The target is a protein from Betaproteobacteria annotated as a type III secretion system ATPase of the EscN/YscN/HrcN family. The sequence used here may represent just one domain.

Target sequence: MSNLLSDFLSLLPGDPLLVGEVSSIADEIRIVTLPDGSTITAKGVAGVGQKVFVRGGVIHGIAPTLPIVEILV

Starting antibody Fv: VH: EVKLEESGGGLVQPGGSMKLSCVASGFTSSNFQMNWVRQSPEKGLEWVAEIIDDENKGVTYYAESVKGRFTISSDKSKRSVYLQMNNLRAEDTGIYFCSLHRRFLDYWGQGTLVTVSS VL: QAVVTQESALTTSPGETVTLTCRSSTGAVTTDHGANWVQEKPDHLFTGLIGGTSYRGPGVPARFSGSLIGDKAALTITGAQTDDEAIYFCALRYSKYWVFGGGTKLTVL

The site lay mostly on β-strands. Glu21, Ser23, Ala26 and the loop residue Asp27 ran along one stretch, followed by the hydrophobic Ile29 and Ile31, then Thr33 and the segment from Gly37 to Thr41.

All structures and outcomes were computed, and none was measured experimentally. Antibody residues carry H: or L: for the heavy or light chain and are numbered sequentially along each; unprefixed residues belong to the target. Each variant was compared with its parent, the best design up to that point.

## Variant 1

The changes were H:asparagine 31 to threonine, H:glutamine 33 to isoleucine, L:threonine 31 to arginine and L:arginine 93 to leucine. H:Asn31 and L:Arg93 had hydrogen-bonded to the backbone at Thr39 and Ile25, respectively, while H:Gln33 grazed Ile31 and L:Thr31 grazed Val48.

The variant ranked worse and could not be placed reliably on the target. Leucine has no side-chain hydrogen-bond donor and threonine is shorter than asparagine, so both backbone bonds may have suffered.

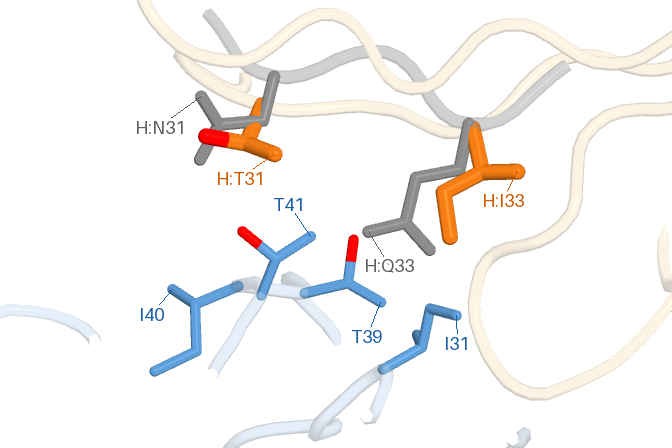
H:Gln33 to isoleucine and H:Asn31 to threonine, overlaid on the parent's pose near Ile31 and Thr39, with old side chains gray, new ones orange and target residues blue. Dashes in these pictures mark polar contacts in a single prediction; the text counts only contacts that most of the models share.

## Variant 2

In CDR-H3, H:histidine 101 to asparagine and H:arginine 103 to lysine altered residues that touched Ser23 and formed a salt bridge with Glu21, respectively. L:aspartate 32 to proline and L:serine 95 to asparagine replaced hydrogen-bond partners of Val48 and Asp27.

The calculation disfavored the set, leaving its binding geometry uncertain. Lysine kept the positive charge, but proline may have distorted CDR-L1.

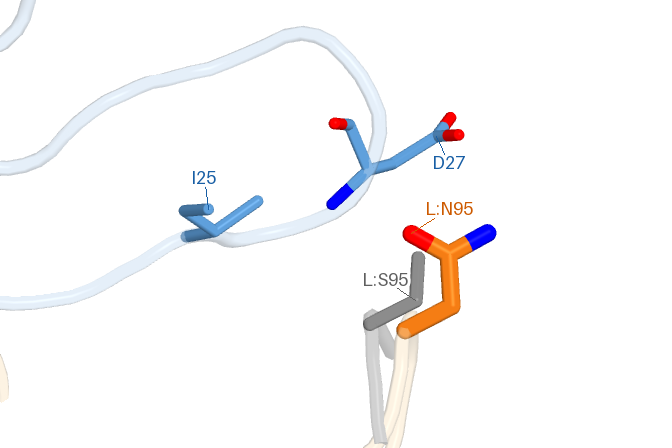
L:Ser95 to asparagine, overlaid on the parent's pose beside Ile25 and Asp27.

## Variant 3

This variant paired L:glycine 52 to aspartate with L:serine 95 to alanine. The glycine had brushed Val48, and the serine had held Asp27 through both backbone and side chain.

The predicted effect was negative, and no dependable pose emerged. Alanine lacks the serine's hydroxyl, and a new carboxylate may have been unwelcome near the nonpolar Val48.

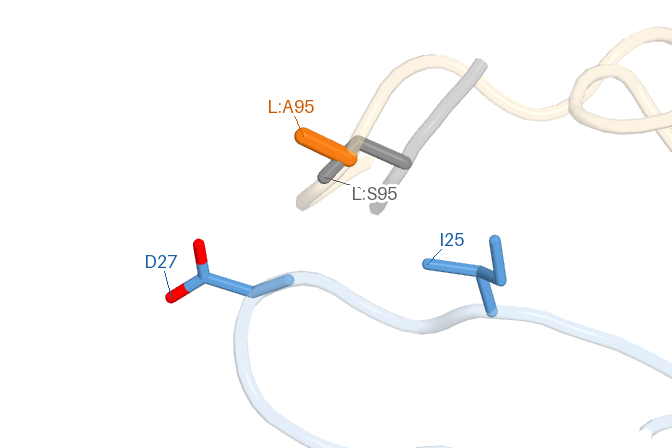
L:Ser95 to alanine, with Ile25 and Asp27.

## Variant 4

CDR-L1 received L:threonine 31 to leucine and L:aspartate 32 to phenylalanine. The threonine had only skimmed Val48, whereas the aspartate lay against Ile25 and hydrogen-bonded to the Val48 backbone.

The pair ranked worse, with no trustworthy model of the complex. Hydrophobic neighbors can mislead: this patch also offered a backbone group, which probably needed a polar partner.

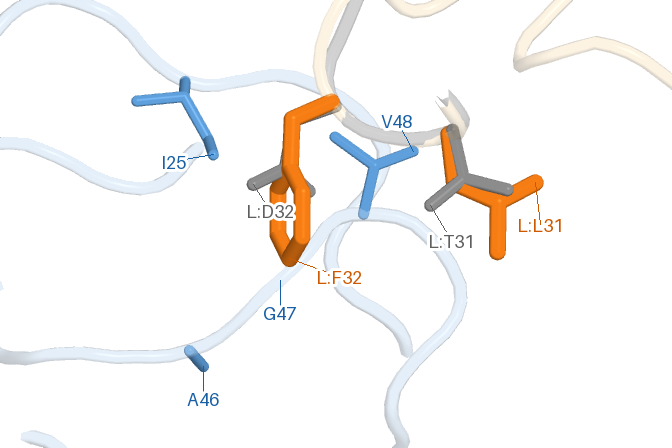
L:Asp32 to phenylalanine and L:Thr31 to leucine, overlaid on the parent's pose near Ile25 and Val48.

## Variant 5

H:asparagine 31 to leucine, H:arginine 102 to glutamine and L:arginine 93 to phenylalanine replaced side chains that hydrogen-bonded to the backbone at Thr39, Gly37 and Ile25, respectively. H:isoleucine 52 to tyrosine enlarged a residue resting on Ile31.

The combination was disfavored, and its placement was unresolved. Lost hydrogen bonds or crowding by the tyrosine could each have been responsible.

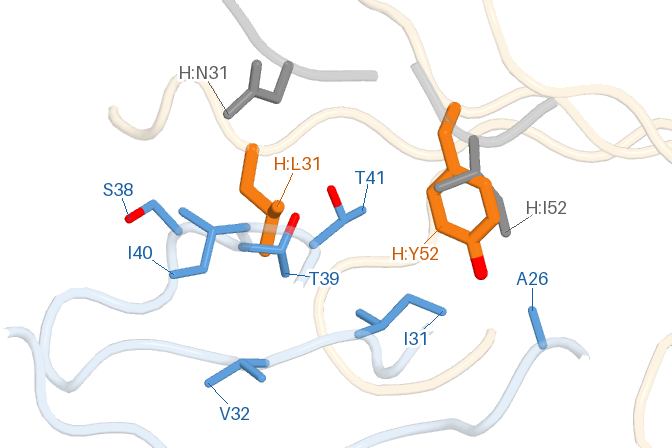
H:Ile52 to tyrosine and H:Asn31 to leucine, overlaid on the parent's pose near Ile31 and Thr39.

## Variant 6

H:histidine 101 to asparagine returned, now with H:arginine 103 to tryptophan. The histidine had contacted Ser23, and the arginine had lain over Thr33 while pairing with Glu21.

The predicted effect was negative, without a reliable pose. Tryptophan could not supply the charge that complemented Glu21, although the asparagine may also have contributed.

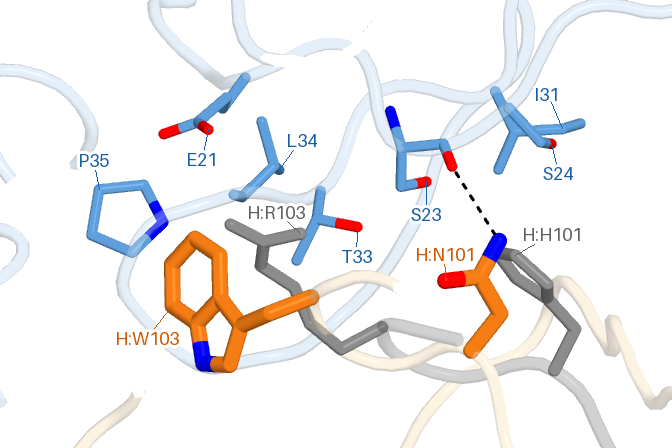
H:Arg103 to tryptophan and H:His101 to asparagine, with Glu21, Ser23 and Thr33.

## Variant 7

Here H:arginine 102 to lysine accompanied L:aspartate 32 to proline. The arginine had bonded to Thr33 through its main chain and to Gly37 through its side chain; the aspartate had contacted Ile25 and Val48.

The variant ranked worse, and its position on the target remained doubtful. Proline, which restricts the backbone and lacks a polar side chain, was a plausible cause, though it was never tested alone.

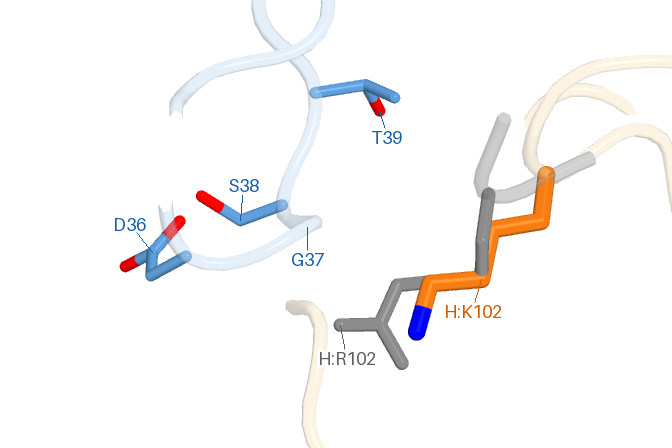
H:Arg102 to lysine, beside Gly37, Ser38 and Thr39.

## Variant 8

The changes were H:glutamine 33 to phenylalanine and L:tyrosine 55 to arginine. The glutamine had scarcely reached Ile31, and the tyrosine had no stable contact.

The calculation favored this variant, which became the parent. H:Phe33 spread across Ile31, Thr39, Ile40 and Thr41, a surface whose aliphatic and methyl groups suit an aromatic ring. L:Arg55 formed a salt bridge with Glu21, while H:Arg103 lost its own. Better packing and the relocated charge pair may both have helped.

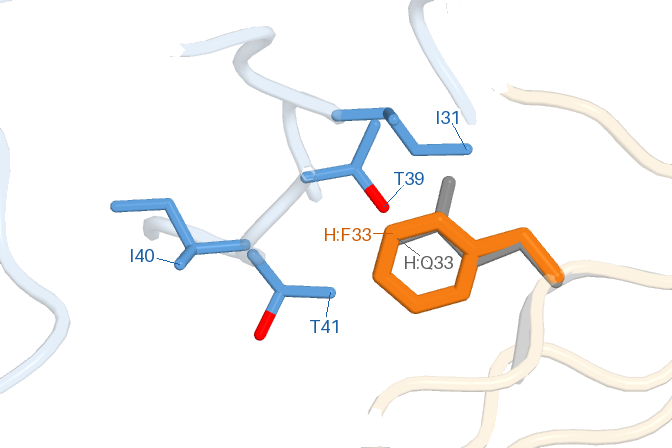
H:Gln33 to phenylalanine, with Ile31, Thr39, Ile40 and Thr41.

## Variant 9

H:phenylalanine 32 to leucine, H:lysine 57 to alanine and L:serine 54 to threonine affected residues without persistent target contacts. H:arginine 102 to leucine replaced the partner of Thr33 and Gly37.

The predicted effect was positive, and all four changes were carried forward. H:Ala57 settled against Thr41, and H:Asn56 now met Gly57, suggesting a closer fit of CDR-H2. H:Leu102 kept the main-chain bond to Thr33 but lost the bond to Gly37, which was apparently dispensable. H:Leu32 and L:Thr54 made no lasting contact.

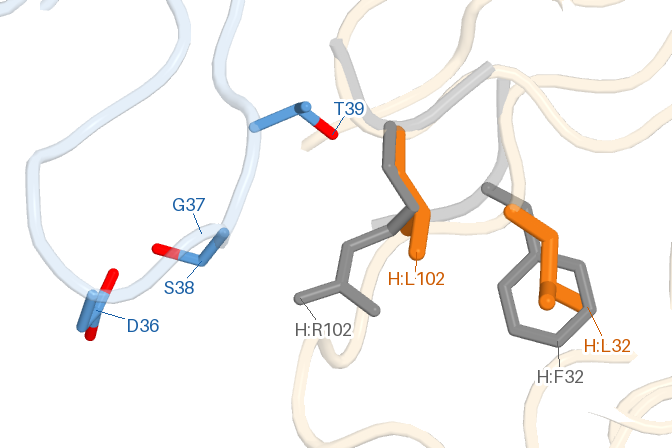
H:Arg102 to leucine and H:Phe32 to leucine, with Gly37, Ser38 and Thr39.

## Variant 10

H:histidine 101 to phenylalanine was combined with L:arginine 93 to methionine. In this parent, the histidine rested on Ile31 and the arginine on Ala26.

The variant ranked far worse and yielded no credible pose. Both replacements could in principle have packed, so the parent's contacts did not explain the result. Polarity may have mattered at either position.

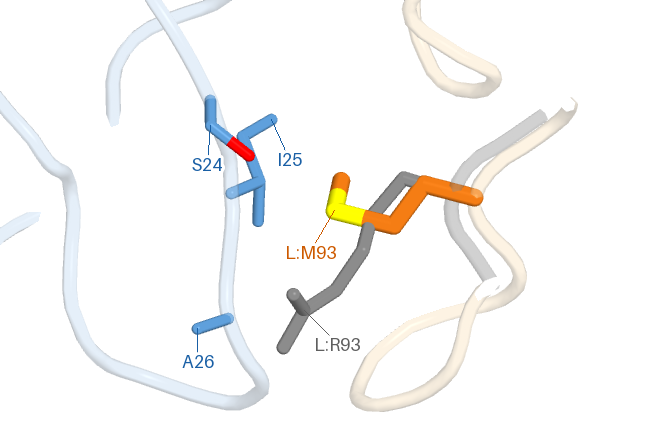
L:Arg93 to methionine, overlaid on the parent's pose near Ser24, Ile25 and Ala26.

## Variant 11

CDR-H2 received H:aspartate 54 to tryptophan and H:asparagine 56 to isoleucine. The aspartate had hydrogen-bonded to both the backbone and hydroxyl of Thr41, and the asparagine had touched Gly57.

The calculation strongly disfavored the pair and could not position it with confidence. A bulky indole was probably a poor substitute for a compact carboxylate, and the branched isoleucine may have strained the loop.

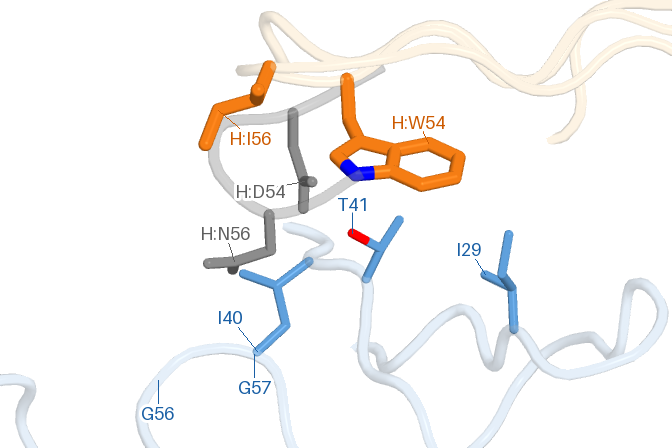
H:Asp54 to tryptophan and H:Asn56 to isoleucine, with Thr41, Gly56 and Gly57.

## Variant 12

H:phenylalanine 33 to glutamine removed the ring covering Ile31 and Thr39 through Thr41, while H:arginine 103 to glycine removed a side chain lying on Thr33.

The predicted effect was negative. H:Gln33 hydrogen-bonded to Ser24, H:Gly103 made only glancing contacts, and CDR-H2 lost packing against Thr41 and Gly57. Fresh contacts, including H:Phe104 with Glu21 and Ser23, apparently did not compensate.

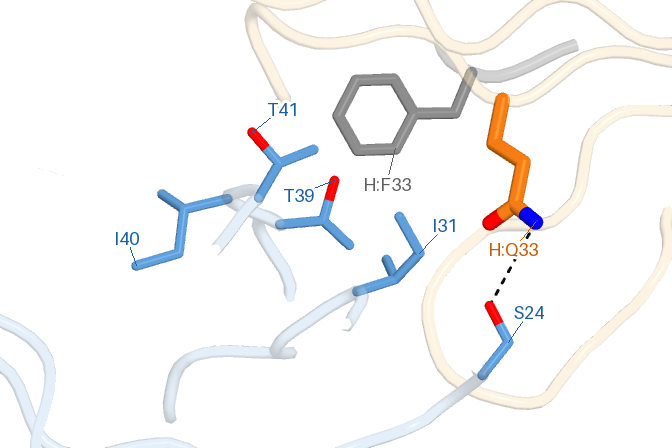
H:Phe33 to glutamine, with Ser24, Ile31, Thr39 and Thr41.

## Variant 13

H:asparagine 56 to histidine and H:histidine 101 to tryptophan enlarged residues touching Gly57 and Ile31. L:serine 95 to arginine replaced the hydrogen-bond partner of Asp27, and L:tryptophan 98 to tyrosine altered a marginal contact with Ser24.

This set ranked far worse, with no convincing pose. Arginine might have complemented the charge of Asp27, but the serine's short-range bond to the backbone perhaps mattered more. Crowding elsewhere was also possible.

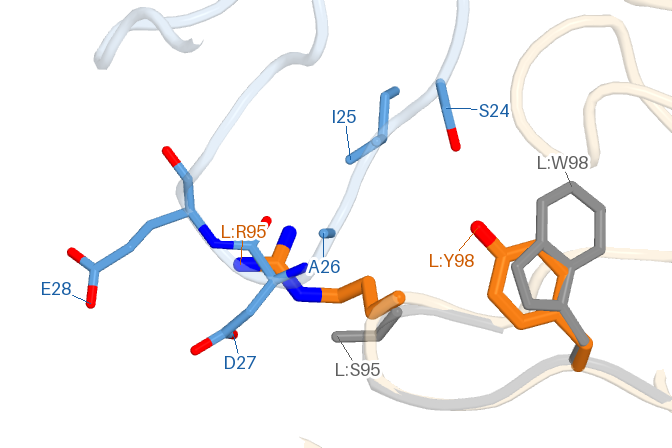
L:Ser95 to arginine and L:Trp98 to tyrosine, overlaid on the parent's pose near Ser24 and Asp27.

## Variant 14

H:methionine 34 to valine and H:leucine 105 to isoleucine introduced β-branched side chains at positions without steady target contact.

The variant was favored by the calculation and became the parent. Neither new residue engaged the target, but CDR-H3 contacts shifted. H:His101 left Ile31 and hydrogen-bonded to Ser23, H:Arg103 gained a backbone-to-backbone bond with Gly37, and H:Leu102 lost its bond to Thr33. Altered packing within the antibody may have repositioned the loop.

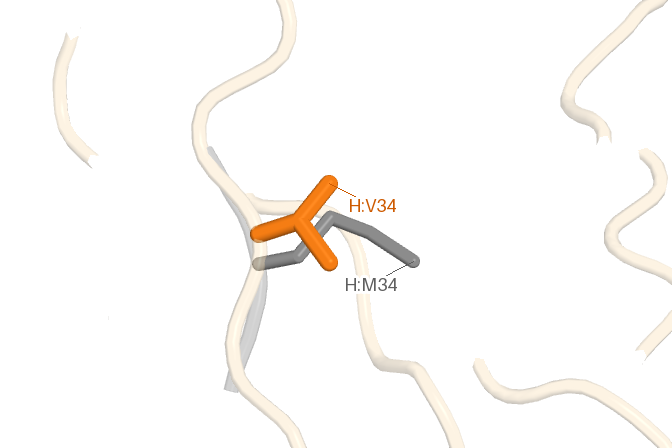
H:Met34 to valine, with no target residue close enough to be drawn.

## Variant 15

H:serine 29 to tyrosine and H:asparagine 31 to serine changed the partners of Ser38 and Thr39. H:phenylalanine 104 to glutamine replaced a ring covering Glu21, Ser23 and Thr33. L:arginine 55 to lysine altered a residue that packed and paired with Glu21, close to the like-charged Lys51.

The predicted effect was strongly negative. The Thr39 hydrogen bond and Glu21 salt bridge survived, but neither H:Gln104 nor L:Lys55 packed against Glu21, and H:Tyr29 only grazed Ser38. Preserving the polar links was apparently insufficient without the surrounding packing.

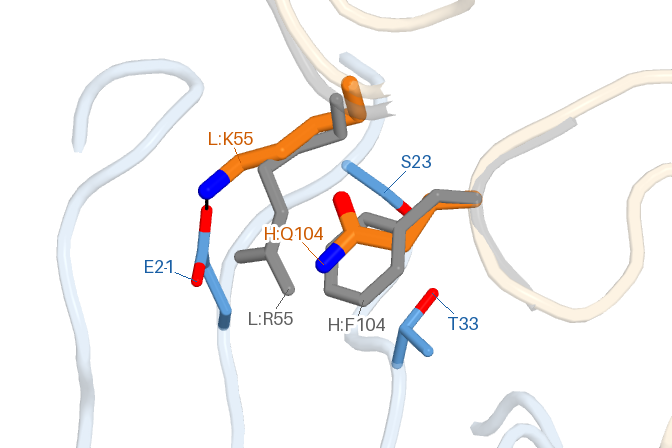
H:Phe104 to glutamine and L:Arg55 to lysine, with Glu21, Ser23 and Thr33.

## Variant 16

H:phenylalanine 33 to glutamine was paired with L:threonine 54 to serine. The ring had covered Ile31 and Thr39 through Thr41, while the threonine had no stable contact.

The variant ranked worse. H:Gln33 retained only Ile31, L:Ser54 stayed uninvolved, and hydrogen bonding to Thr39 passed from H:Asn31 to H:Ser29 and H:Ser30. Together with variant 12, this suggested that the ring's broad coverage mattered, although it was never changed alone.

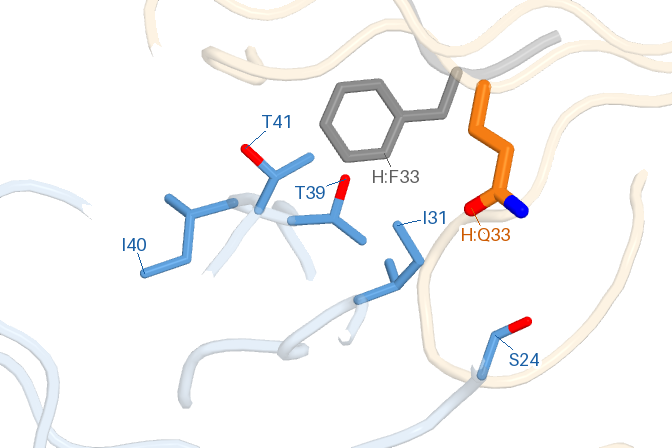
H:Phe33 to glutamine, with Ile31, Thr39, Ile40 and Thr41.

## What the predictions favored

The best design was variant 14, which retained the changes from variants 8 and 9. It ranked far better than the start, with a confidently predicted interface.

Its sequence: VH: EVKLEESGGGLVQPGGSMKLSCVASGFTSSNLFVNWVRQSPEKGLEWVAEIIDDENAGVTYYAESVKGRFTISSDKSKRSVYLQMNNLRAEDTGIYFCSLHLRFIDYWGQGTLVTVSS VL: QAVVTQESALTTSPGETVTLTCRSSTGAVTTDHGANWVQEKPDHLFTGLIGGTTRRGPGVPARFSGSLIGDKAALTITGAQTDDEAIYFCALRYSKYWVFGGGTKLTVL

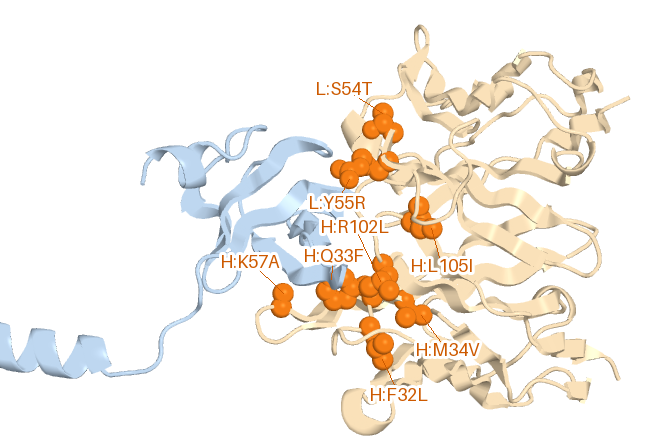
The final complex, with the target pale blue, the antibody pale orange and side chains differing from the start as orange spheres.

Because changes came in groups, individual preferences remained inferences. The predictions favored an aromatic ring at H:33 over Ile31 and Thr39 through Thr41, alongside aliphatic packing from H:Ile52, H:Ala57 and H:Val59. At Glu21, they favored charge together with packing, supplied by L:Arg55 and H:Phe104.

Compact polar side chains suited the hydrogen-bonding sites: H:Asn31 at Thr39, H:Asp54 at Thr41, H:His101 at Ser23, L:Asp32 at Val48 and L:Ser95 at Asp27. H:Arg103 held Gly37 through its backbone, and every variant replacing it or L:Arg93 ranked worse.

The changes to avoid, by these predictions, were bulky or nonpolar replacements at those hydrogen-bonding sites, proline at L:32, and glutamine in place of either contacting phenylalanine.